# Reading a Charged Helical Surface: A Nanobody Against a DUF488 Family Protein

How does a binder hold a surface that is neither greasy nor simply charged? The target here is a DUF488 family protein from an unclassified Staphylococcus, and the sequence shown may be only one domain of it. The site lies mostly on helices, where lysines and glutamates crowd around a few hydrophobic side chains. A good partner has to answer the charges and still find something to pack against.

Target sequence: MTIKIERIYDKQPSSGLRILVDRVWPRGVAKKDAQLDHWLKEVGPTKKLRQWFDHDPEKFESFKEKYIAELQNNASQHESYQQLADIAADTDKKIILLYAAKDTTYNHAIILRDCLEKGTIKTQ

The binder is a nanobody, a single antibody domain that reaches out with three loops, CDR1 to CDR3. Its residues are numbered straight along the chain.

Starting binder sequence: EVQLQASGGGLVQAGGSLRLSCAASRSTSSIIYMGWYRQAPGKQRELVASIYNDDITIYPDSVKGRFAISRDNAENTVYLQMNSLKPEDTAVYYCNTMTPGLRTFWGQGTQVTVSS

Predicted complex (target, then binder):
Amino acid sequence: MTIKIERIYDKQPSSGLRILVDRVWPRGVAKKDAQLDHWLKEVGPTKKLRQWFDHDPEKFESFKEKYIAELQNNASQHESYQQLADIAADTDKKIILLYAAKDTTYNHAIILRDCLEKGTIKTQ
Amino acid sequence: EVQLQASGGGLVQAGGSLRLSCAASRSTSSIIYMGWYRQAPGKQRELVASIYNDDITIYPDSVKGRFAISRDNAENTVYLQMNSLKPEDTAVYYCNTMTPGLRTFWGQGTQVTVSS
């Protein structure tokens, strides 16, 4: 499976199966313009975890551990992750994980791609 | 491998308190995360409190202000103090942990029953 990570605000959107993985709808984006195939908002990190992280690079490894703990153990996030994994397994299209954050290096979408590629989170 | 022993459940009247304990088979200072979850009949297991190795805690709104998680590394034990209990808190309560290898281990459940 091929997984690309892209900001939803990018001027030249990639073709493929477009999946928004943010919990909150991106500001300034009309739904008709987003061209989403799926919005899996429950797969995103909790509000408290996002606020604690605040895209601080020094917190990223700790954020990854905490986010994986949420995805493994919190039912709504786990089920949404299972949906993401099922979608990725059922398509031959490129998967495009969309997110809103300005930080292209220290974000939760990079963690989701890594988990999907490595099978870090047990699904079924 | 981490083995977890949850205890402290029981029957309590609404408005009462209970304290749950989760004893770990290895040092709690060497693990990333410990959490308490609950599952009522016919419902999904849900988070009620978590604590990370840097002492960050997370609570859902349904228990915020009523439940408190704490950790005692000397005893390798995590506690859940449950105050102002409501009948809606009736469930089997489970503790879990996640180790640096990103593996999660679950304890056996302990029943909490809150009567009106």
């Amino acid at each position: 499976m091929t997984i690309k990570i892209e900001r939803i605000y990018d001027k030249q959107p990639s073709s493929g199966l477009r999946i928004l993985v943010d919990r909150v709808w991106p500001r300034g984006v009309a739904k008709k313009d987003a061209q989403l195939d799926h919005w899996l908002k429950e797969v995103g990190p909790t509000k408290k975890l996002r606020q604690w992280f605040d895209h601080d690079p020094e917190k990223f490894e700790s954020f990854k551990e905490k986010y994986i703990a949420e995805l493994q153990n919190n039912a709504s996030q786990h089920e949404s992750y299972q949906q993401l994994a099922d979608i990725a397994a059922d398509t031959d299209k490129k998967i495009i994980l969309l997110y809103a954050a300005k930080d292209t290096t220290y974000n939760h979408a990079i963690i989701l791609r890594d988990c999907l590629e490595k099978g870090t989170i047990k699904t079924q | 491998e981490v083995q977890l022993q949850a205890s402290g459940g029981g029957l309590v009247q609404a408005g009462g308190s209970l304290r749950l304990s989760c004893a770990a088979s290895r040092s709690t200072s060497s693990i990333i995360y410990m959490g308490w979850y609950r599952q009522a009949p016919g419902k999904q297991r849900e988070l009620v409190a978590s604590i990370y190795n840097d002492d960050i805690t997370i609570y859902p709104d349904s228990v915020k202000g009523r439940f408190a998680i704490s950790r005692d590394n000397a005893e390798n034990t995590v506690y859940l103090q449950m105050n102002s209990l409501k009948p809606e808190d009736t469930a089997v309560y489970y503790c879990n942990t996640m180790t640096p290898g990103l593996r999660t281990f679950w304890g056996q459940g302990t029943q909490v029953t809150v009567s009106s």

Every structure and every verdict on binding below is computed by a model that judges predicted interfaces; nothing is measured.

Where does the starting binder touch? In CDR1, Ile32 lies against the target's Glu65 and Tyr33 against its Ala69. CDR2 covers the target's Lys48, Trp52 and Lys66. CDR3 reaches its Ile68, Ala69, Gln72 and Asn73. Each candidate below changes the running best, which begins as this design.

## Met98 to Phe

Met98, in CDR3, packs against the target's Ala69. Briefly: Met98 to Phe and predicted binding? Impairs it, by a wide margin, so the starting design remains the running best. The model finds no trustworthy placement for Phe98, so there are no new contacts to read. Perhaps the bulky ring fits poorly where a flexible chain sat.

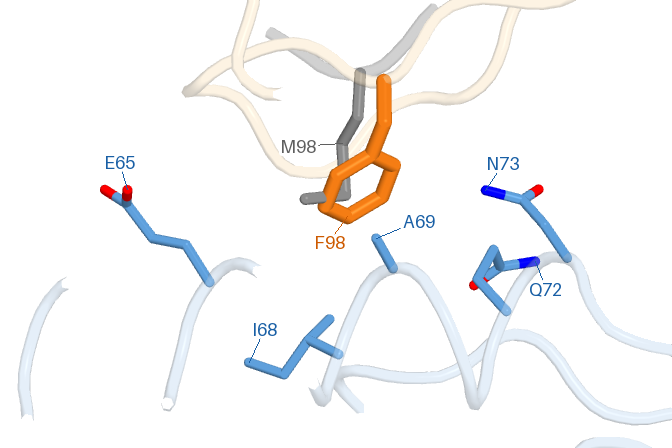
Met98 to Phe in close-up, with the old side chain gray, the new one orange and the target's Glu65, Ile68, Ala69, Gln72 and Asn73 blue. Only one of the repeated predictions is pictured each time, with dashes for its possible hydrogen bonds; a bond that most other predictions lack is treated as absent in the text.

## Ile58 to Gln with Leu102 to Arg

Ile58, in CDR2, packs on the target's Lys48. Leu102, in CDR3, packs on its Ile68, while the backbone of Leu102 hydrogen-bonds to Gln72. What is the expected outcome of changing Ile58 to Gln and Leu102 to Arg together? Probably much diminished binding, and the running best stands. No reliable interface emerges. Both mutations swap a hydrophobic side chain for a polar one, a likely cost, but the pair cannot say which matters more.

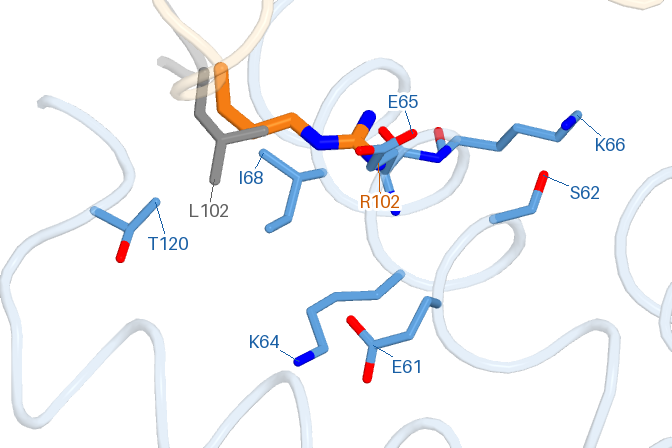
Leu102 to Arg, laid onto the earlier design's pose, with the target's Glu61, Ser62, Lys64, Glu65, Lys66, Ile68 and Thr120.

## Tyr33 to His with Thr104 to Ile

Tyr33 packs on the target's Ala69 from CDR1, and Thr104, in CDR3, hydrogen-bonds to Gln72. What do Tyr33 to His and Thr104 to Ile do to the predicted affinity? They lower it, severely, and the running best is unchanged. The model offers no pose worth trusting. Isoleucine cannot make the side-chain hydrogen bond that threonine can, and histidine is smaller than tyrosine; either could contribute.

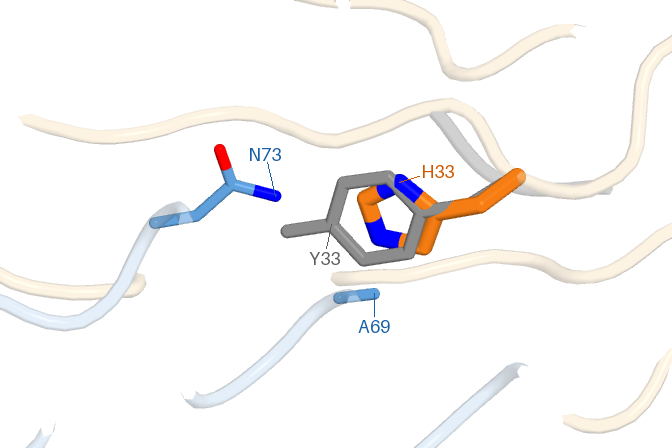
Tyr33 to His, shown with the target's Ala69 and Asn73.

## Asp54 to Phe

Asp54, in CDR2, forms a salt bridge with the target's Lys66. Say what Asp54 to Phe does to the interaction. In the prediction it loosens it greatly, and the candidate is set aside. Phe54 has no dependable position. The likely reason is charge: phenylalanine has none to offer a lysine.

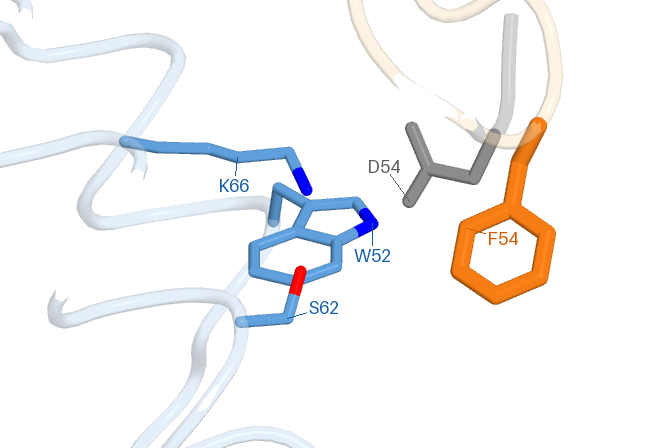
Asp54 to Phe, laid onto the earlier design's pose, with the target's Trp52, Ser62 and Lys66.

## Tyr33 to Lys

Back to CDR1, where Tyr33 still packs on the target's Ala69. After Tyr33 to Lys, does the binder hold the target more or less avidly? Far less avidly, the model suggests, so the running best keeps its tyrosine. Again no convincing pose appears. Lysine gives up the aromatic ring and brings a positive charge to a spot where the listed partner is a small, uncharged alanine, which plausibly hurts.

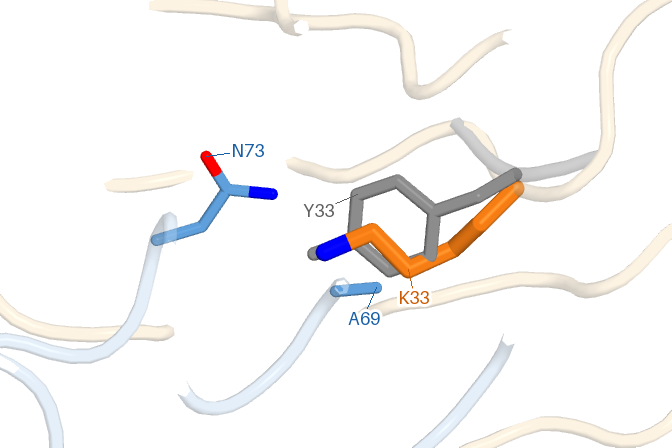
Tyr33 to Lys, laid onto the earlier design's pose, with the target's Ala69 and Asn73.

## Asp54 to Tyr

Tyrosine is aromatic like phenylalanine, but it carries a hydroxyl. Is the interaction likely to be reinforced by Asp54 to Tyr, which replaces the partner of the target's Lys66? No, it is likely undermined, and strongly; the running best does not move. Tyr54 gets no firm placement either. A hydroxyl is polar but not negatively charged, so the salt bridge is presumably still missed.

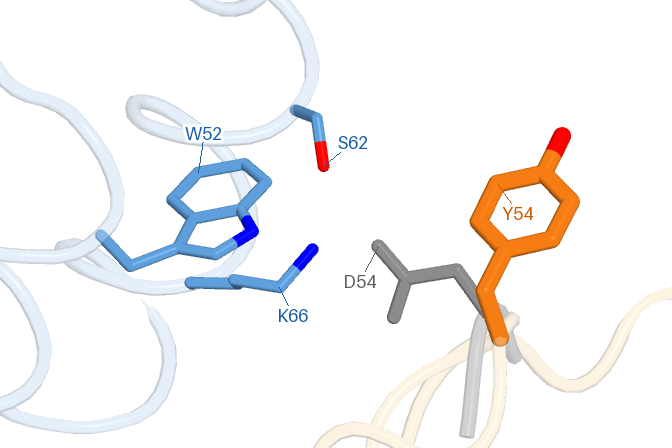
Asp54 to Tyr, laid onto the earlier design's pose, with the target's Trp52, Ser62 and Lys66.

## Ile32 to Lys

Ile32, in CDR1, packs against the target's Glu65, a hydrophobic residue beside an acid. Briefly: Ile32 to Lys and predicted binding? No real effect, so the mutation is not carried forward. Yet Lys32 keeps the packing and adds a salt bridge with Glu65. Why no gain? The contacts do not say; perhaps the cost of stripping water from both charges cancels the benefit.

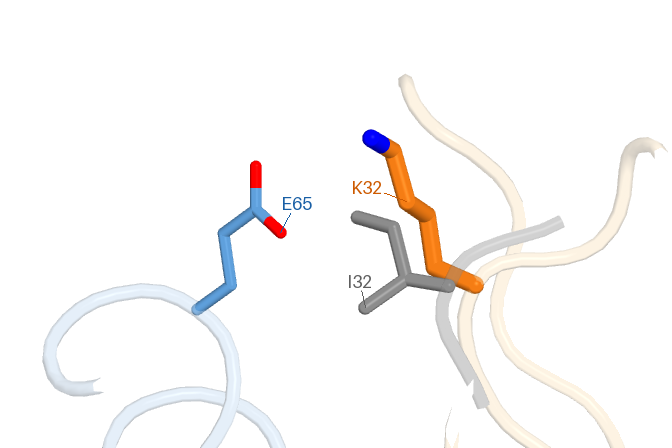
Ile32 to Lys, shown with the target's Glu65.

## Tyr52 to Thr

Tyr52, in CDR2, packs on the target's Lys66 and Ala69, and its side chain hydrogen-bonds to the backbone of Lys66. What is the expected outcome of Tyr52 to Thr? Probably greatly diminished binding, with the running best retained. No clear pose is found. Threonine keeps a hydroxyl but loses the broad ring, so lost packing is a reasonable suspect.

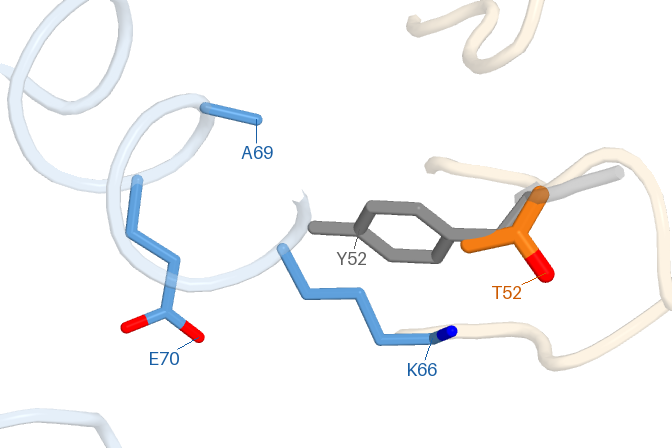
Tyr52 to Thr, laid onto the earlier design's pose, with the target's Lys66, Ala69 and Glu70.

## Tyr52 to Leu with Ile56 to Pro

Suppose position 52 stays hydrophobic, and a neighbor changes too. Ile56, also in CDR2, packs on the target's Trp52 and Lys66. What do Tyr52 to Leu and Ile56 to Pro do to the predicted affinity? They lower it sharply, and neither is kept. The interface cannot be placed with confidence. Leucine lacks the ring and proline stiffens the loop, but the blame cannot be divided.

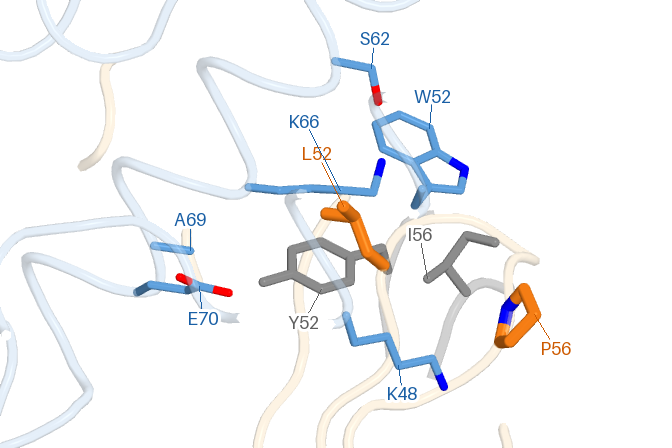
Tyr52 to Leu and Ile56 to Pro, laid onto the earlier design's pose, with the target's Lys48, Trp52, Ser62, Lys66, Ala69 and Glu70.

## Ile56 to Met

Now position 56 changes alone, starting from the same contacts with the target's Trp52 and Lys66. Say what Ile56 to Met does to the interaction. It tightens it, by the model's reckoning, and this candidate becomes the running best. Met56 keeps both contacts and adds the target's Lys48 and Leu49. A longer, more flexible hydrophobic chain probably reaches more of the surface.

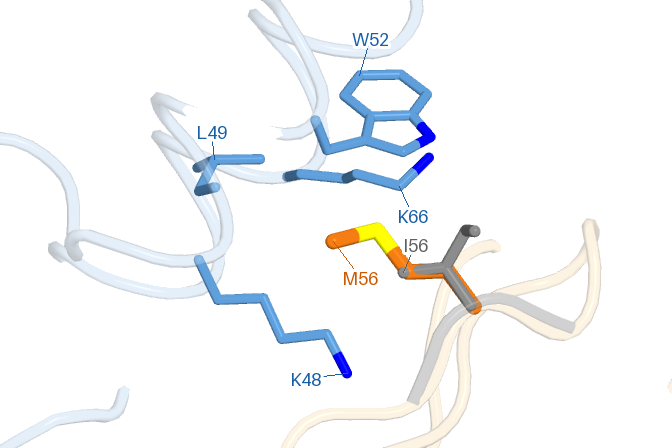
Ile56 to Met, shown with the target's Lys48, Leu49, Trp52 and Lys66.

## Leu102 to Phe

In the running best, the listed contact of Leu102 is the hydrogen bond from its backbone to the target's Gln72. After Leu102 to Phe, does the binder hold the target more or less avidly? More avidly, it is predicted, and Phe102 joins Met56 in the running best. The new ring packs on the target's Glu65, Ile68 and Thr120, and Met98 now also meets Ile68 and Gln72. The backbone hydrogen bond is no longer listed, and Met56 loses Leu49. The larger hydrophobic surface likely more than compensates.

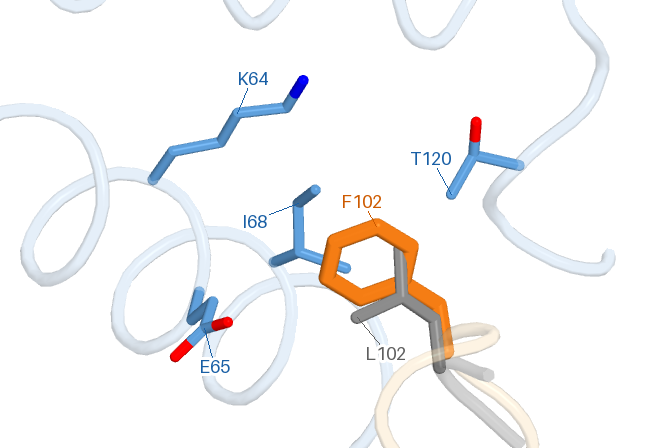
Leu102 to Phe, shown with the target's Lys64, Glu65, Ile68 and Thr120.

## Tyr33 to Gln with Thr104 to His

Tyr33 packs on the target's Ala69, while Thr104 now makes only marginal contact with Gln72 and Asn73. Is the interaction likely to be reinforced by Tyr33 to Gln and Thr104 to His? No, it is likely badly undermined, and the running best stays put. No solid pose results. Glutamine removes the ring at 33, a plausible cost, though the change at 104 may share in it.

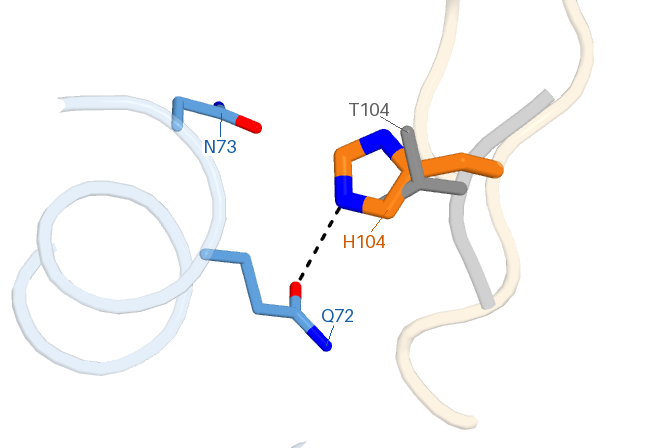
Thr104 to His, shown with the target's Gln72 and Asn73.

## Tyr52 to Thr, with Met56 and Phe102 in place

Does the new background change the answer at position 52? Here Tyr52 packs on the target's Lys66. Briefly: Tyr52 to Thr and predicted binding? Impairs it, again heavily, so tyrosine stays. This time there are contacts to inspect. Thr52 still touches Lys66, Tyr37 gains a hydrogen bond to the backbone of Asn73, and Met56 regains Leu49, while Gln44 loses Ala75. That tally does not explain so large a drop; the smaller side chain may simply cover less.

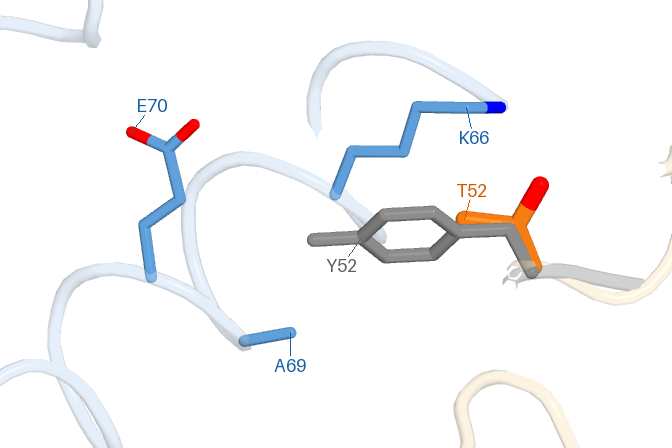
Tyr52 to Thr on the newer background, shown with the target's Lys66, Ala69 and Glu70.

## Tyr52 to Val

Valine is about threonine's size but has no hydroxyl. What is the expected outcome of Tyr52 to Val, given the tyrosine's packing on the target's Lys66? Probably much diminished binding, and the running best is untouched. Val52 has no well-supported position. Like threonine, it lacks a ring to lay against the lysine.

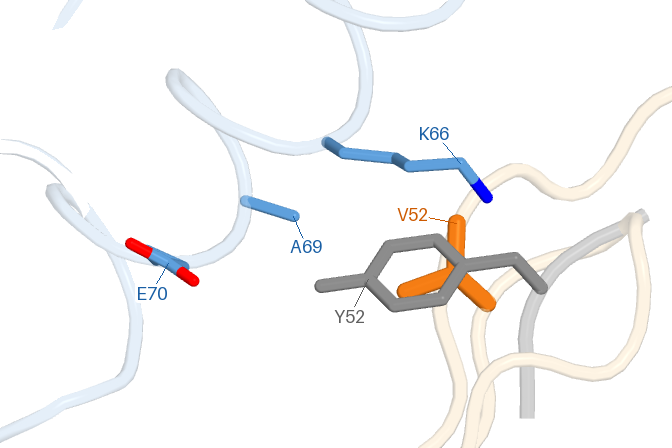
Tyr52 to Val, shown with the target's Lys66, Ala69 and Glu70.

## Tyr52 to Asn

What if the replacement is more polar? What does Tyr52 to Asn do to the predicted affinity, when the side chain it removes packs on the target's Lys66? It lowers it, by a large amount, and the mutation is dropped. The modelled interface is again unreliable. Asparagine is small and not aromatic, so the same loss of packing is the simplest inference.

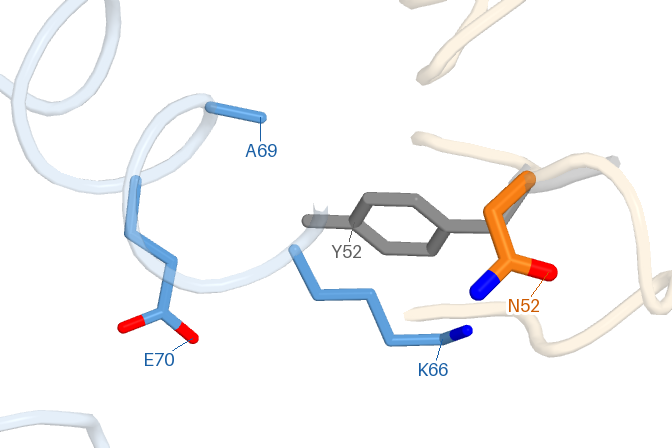
Tyr52 to Asn, laid onto the earlier design's pose, with the target's Lys66, Ala69 and Glu70.

## Tyr52 to Phe with Thr57 to Ile

Phenylalanine keeps the ring and drops only the hydroxyl. Thr57, in CDR2, has just a glancing contact with the target's Lys48. Say what Tyr52 to Phe and Thr57 to Ile do to the interaction. Nothing notable; the interaction is predicted to hold, and the running best is not replaced. Phe52 still packs on Lys66, and Ile57 grazes Lys48 as before. The ring seems to matter more than the hydroxyl, unless Ile57 hides a small cost.

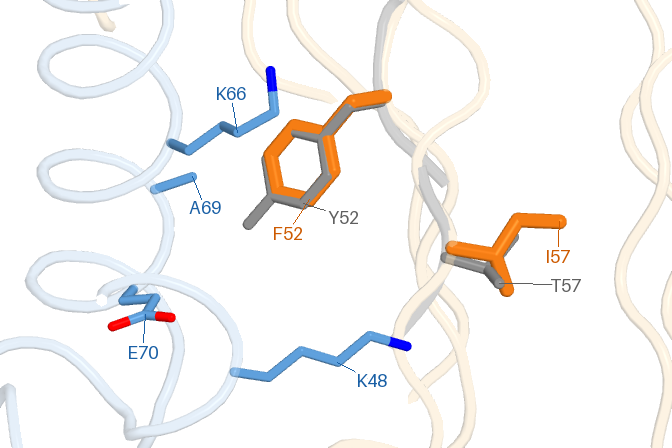
Tyr52 to Phe and Thr57 to Ile, shown with the target's Lys48, Lys66, Ala69 and Glu70.

## Tyr33 to Trp with Asn53 to Arg

Tyr33 packs on the target's Ala69, and Asn53, in CDR2, only grazes its Glu65. After Tyr33 to Trp and Asn53 to Arg, does the binder hold the target more or less avidly? More avidly, according to the model, and both mutations enter the running best. Trp33 packs on Ala69 and Asn73, and Arg53 forms a salt bridge with Glu65. Ile58 gains Lys48, and Tyr37 trades packing on Asn73 for a hydrogen bond to its backbone, while Gln44 loses Ala75 and Glu79. A larger ring and a matched charge both make sense, but the credit is shared.

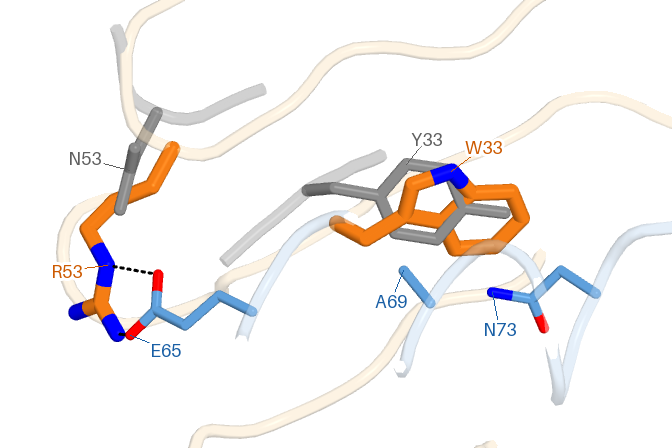
Tyr33 to Trp and Asn53 to Arg, shown with the target's Glu65, Ala69 and Asn73.

## Met98 to Phe, with Trp33 and Arg53 in place

Met98 now packs on the target's Ala69 and Gln72. Is the interaction likely to be reinforced by Met98 to Phe on this background? No, it is likely undermined, and by a lot; methionine stays. Yet Phe98 keeps both contacts and adds Ile68. The contacts do not explain the result, though a rigid ring may fit less comfortably than methionine's flexible chain.

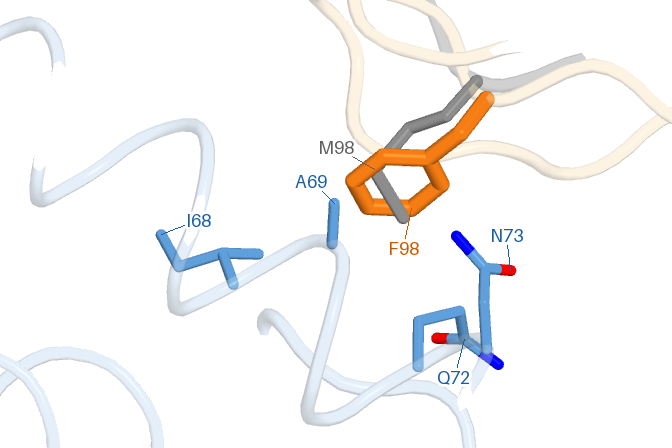
Met98 to Phe on the newer background, shown with the target's Ile68, Ala69, Gln72 and Asn73.

## The design that stands

The overall best is therefore the running best carrying Trp33, Arg53, Met56 and Phe102. It is predicted to bind far better than the starting design.

Final binder sequence: EVQLQASGGGLVQAGGSLRLSCAASRSTSSIIWMGWYRQAPGKQRELVASIYRDDMTIYPDSVKGRFAISRDNAENTVYLQMNSLKPEDTAVYYCNTMTPGFRTFWGQGTQVTVSS

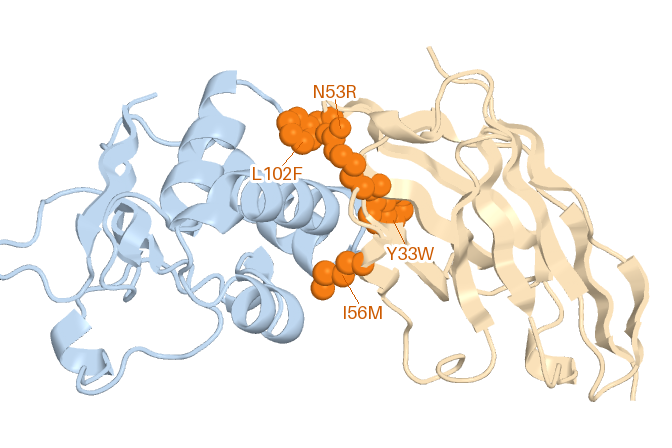
The whole final complex, with the target pale blue, the binder pale orange and the side chains that differ from the start as orange spheres.

## What this target wants from a binder

What do the predictions favor? First, hydrophobic side chains that reach. Phe at 102 covers the target's Ile68 and Thr120, and Met at 56 spans Lys48, Trp52 and Lys66; each helps on its own. Met is also the better choice at 98, where Phe fares badly on two backgrounds.

Second, aromatic rings in the right places. Position 52 wants one against Lys66: Thr, Val and Asn each fail alone, while Phe holds level alongside Ile57. Position 33 also appears to want a large ring near Ala69. Lys fails there alone, His and Gln fail in company with changes at 104, and Trp succeeds in company with Arg53.

Third, charges that match. Asp54 should stay opposite Lys66, since neither Phe nor Tyr replaces it. A positive charge facing Glu65 is less certain: Arg53 belongs to a successful pair, but Lys32 makes the same kind of salt bridge without any predicted gain.

What should be avoided? Small or non-aromatic residues at 52, uncharged ones at 54, and a ring at 98. Ile58 and Thr104 are best left alone for now, because they changed only alongside other residues and their own weight remains unknown.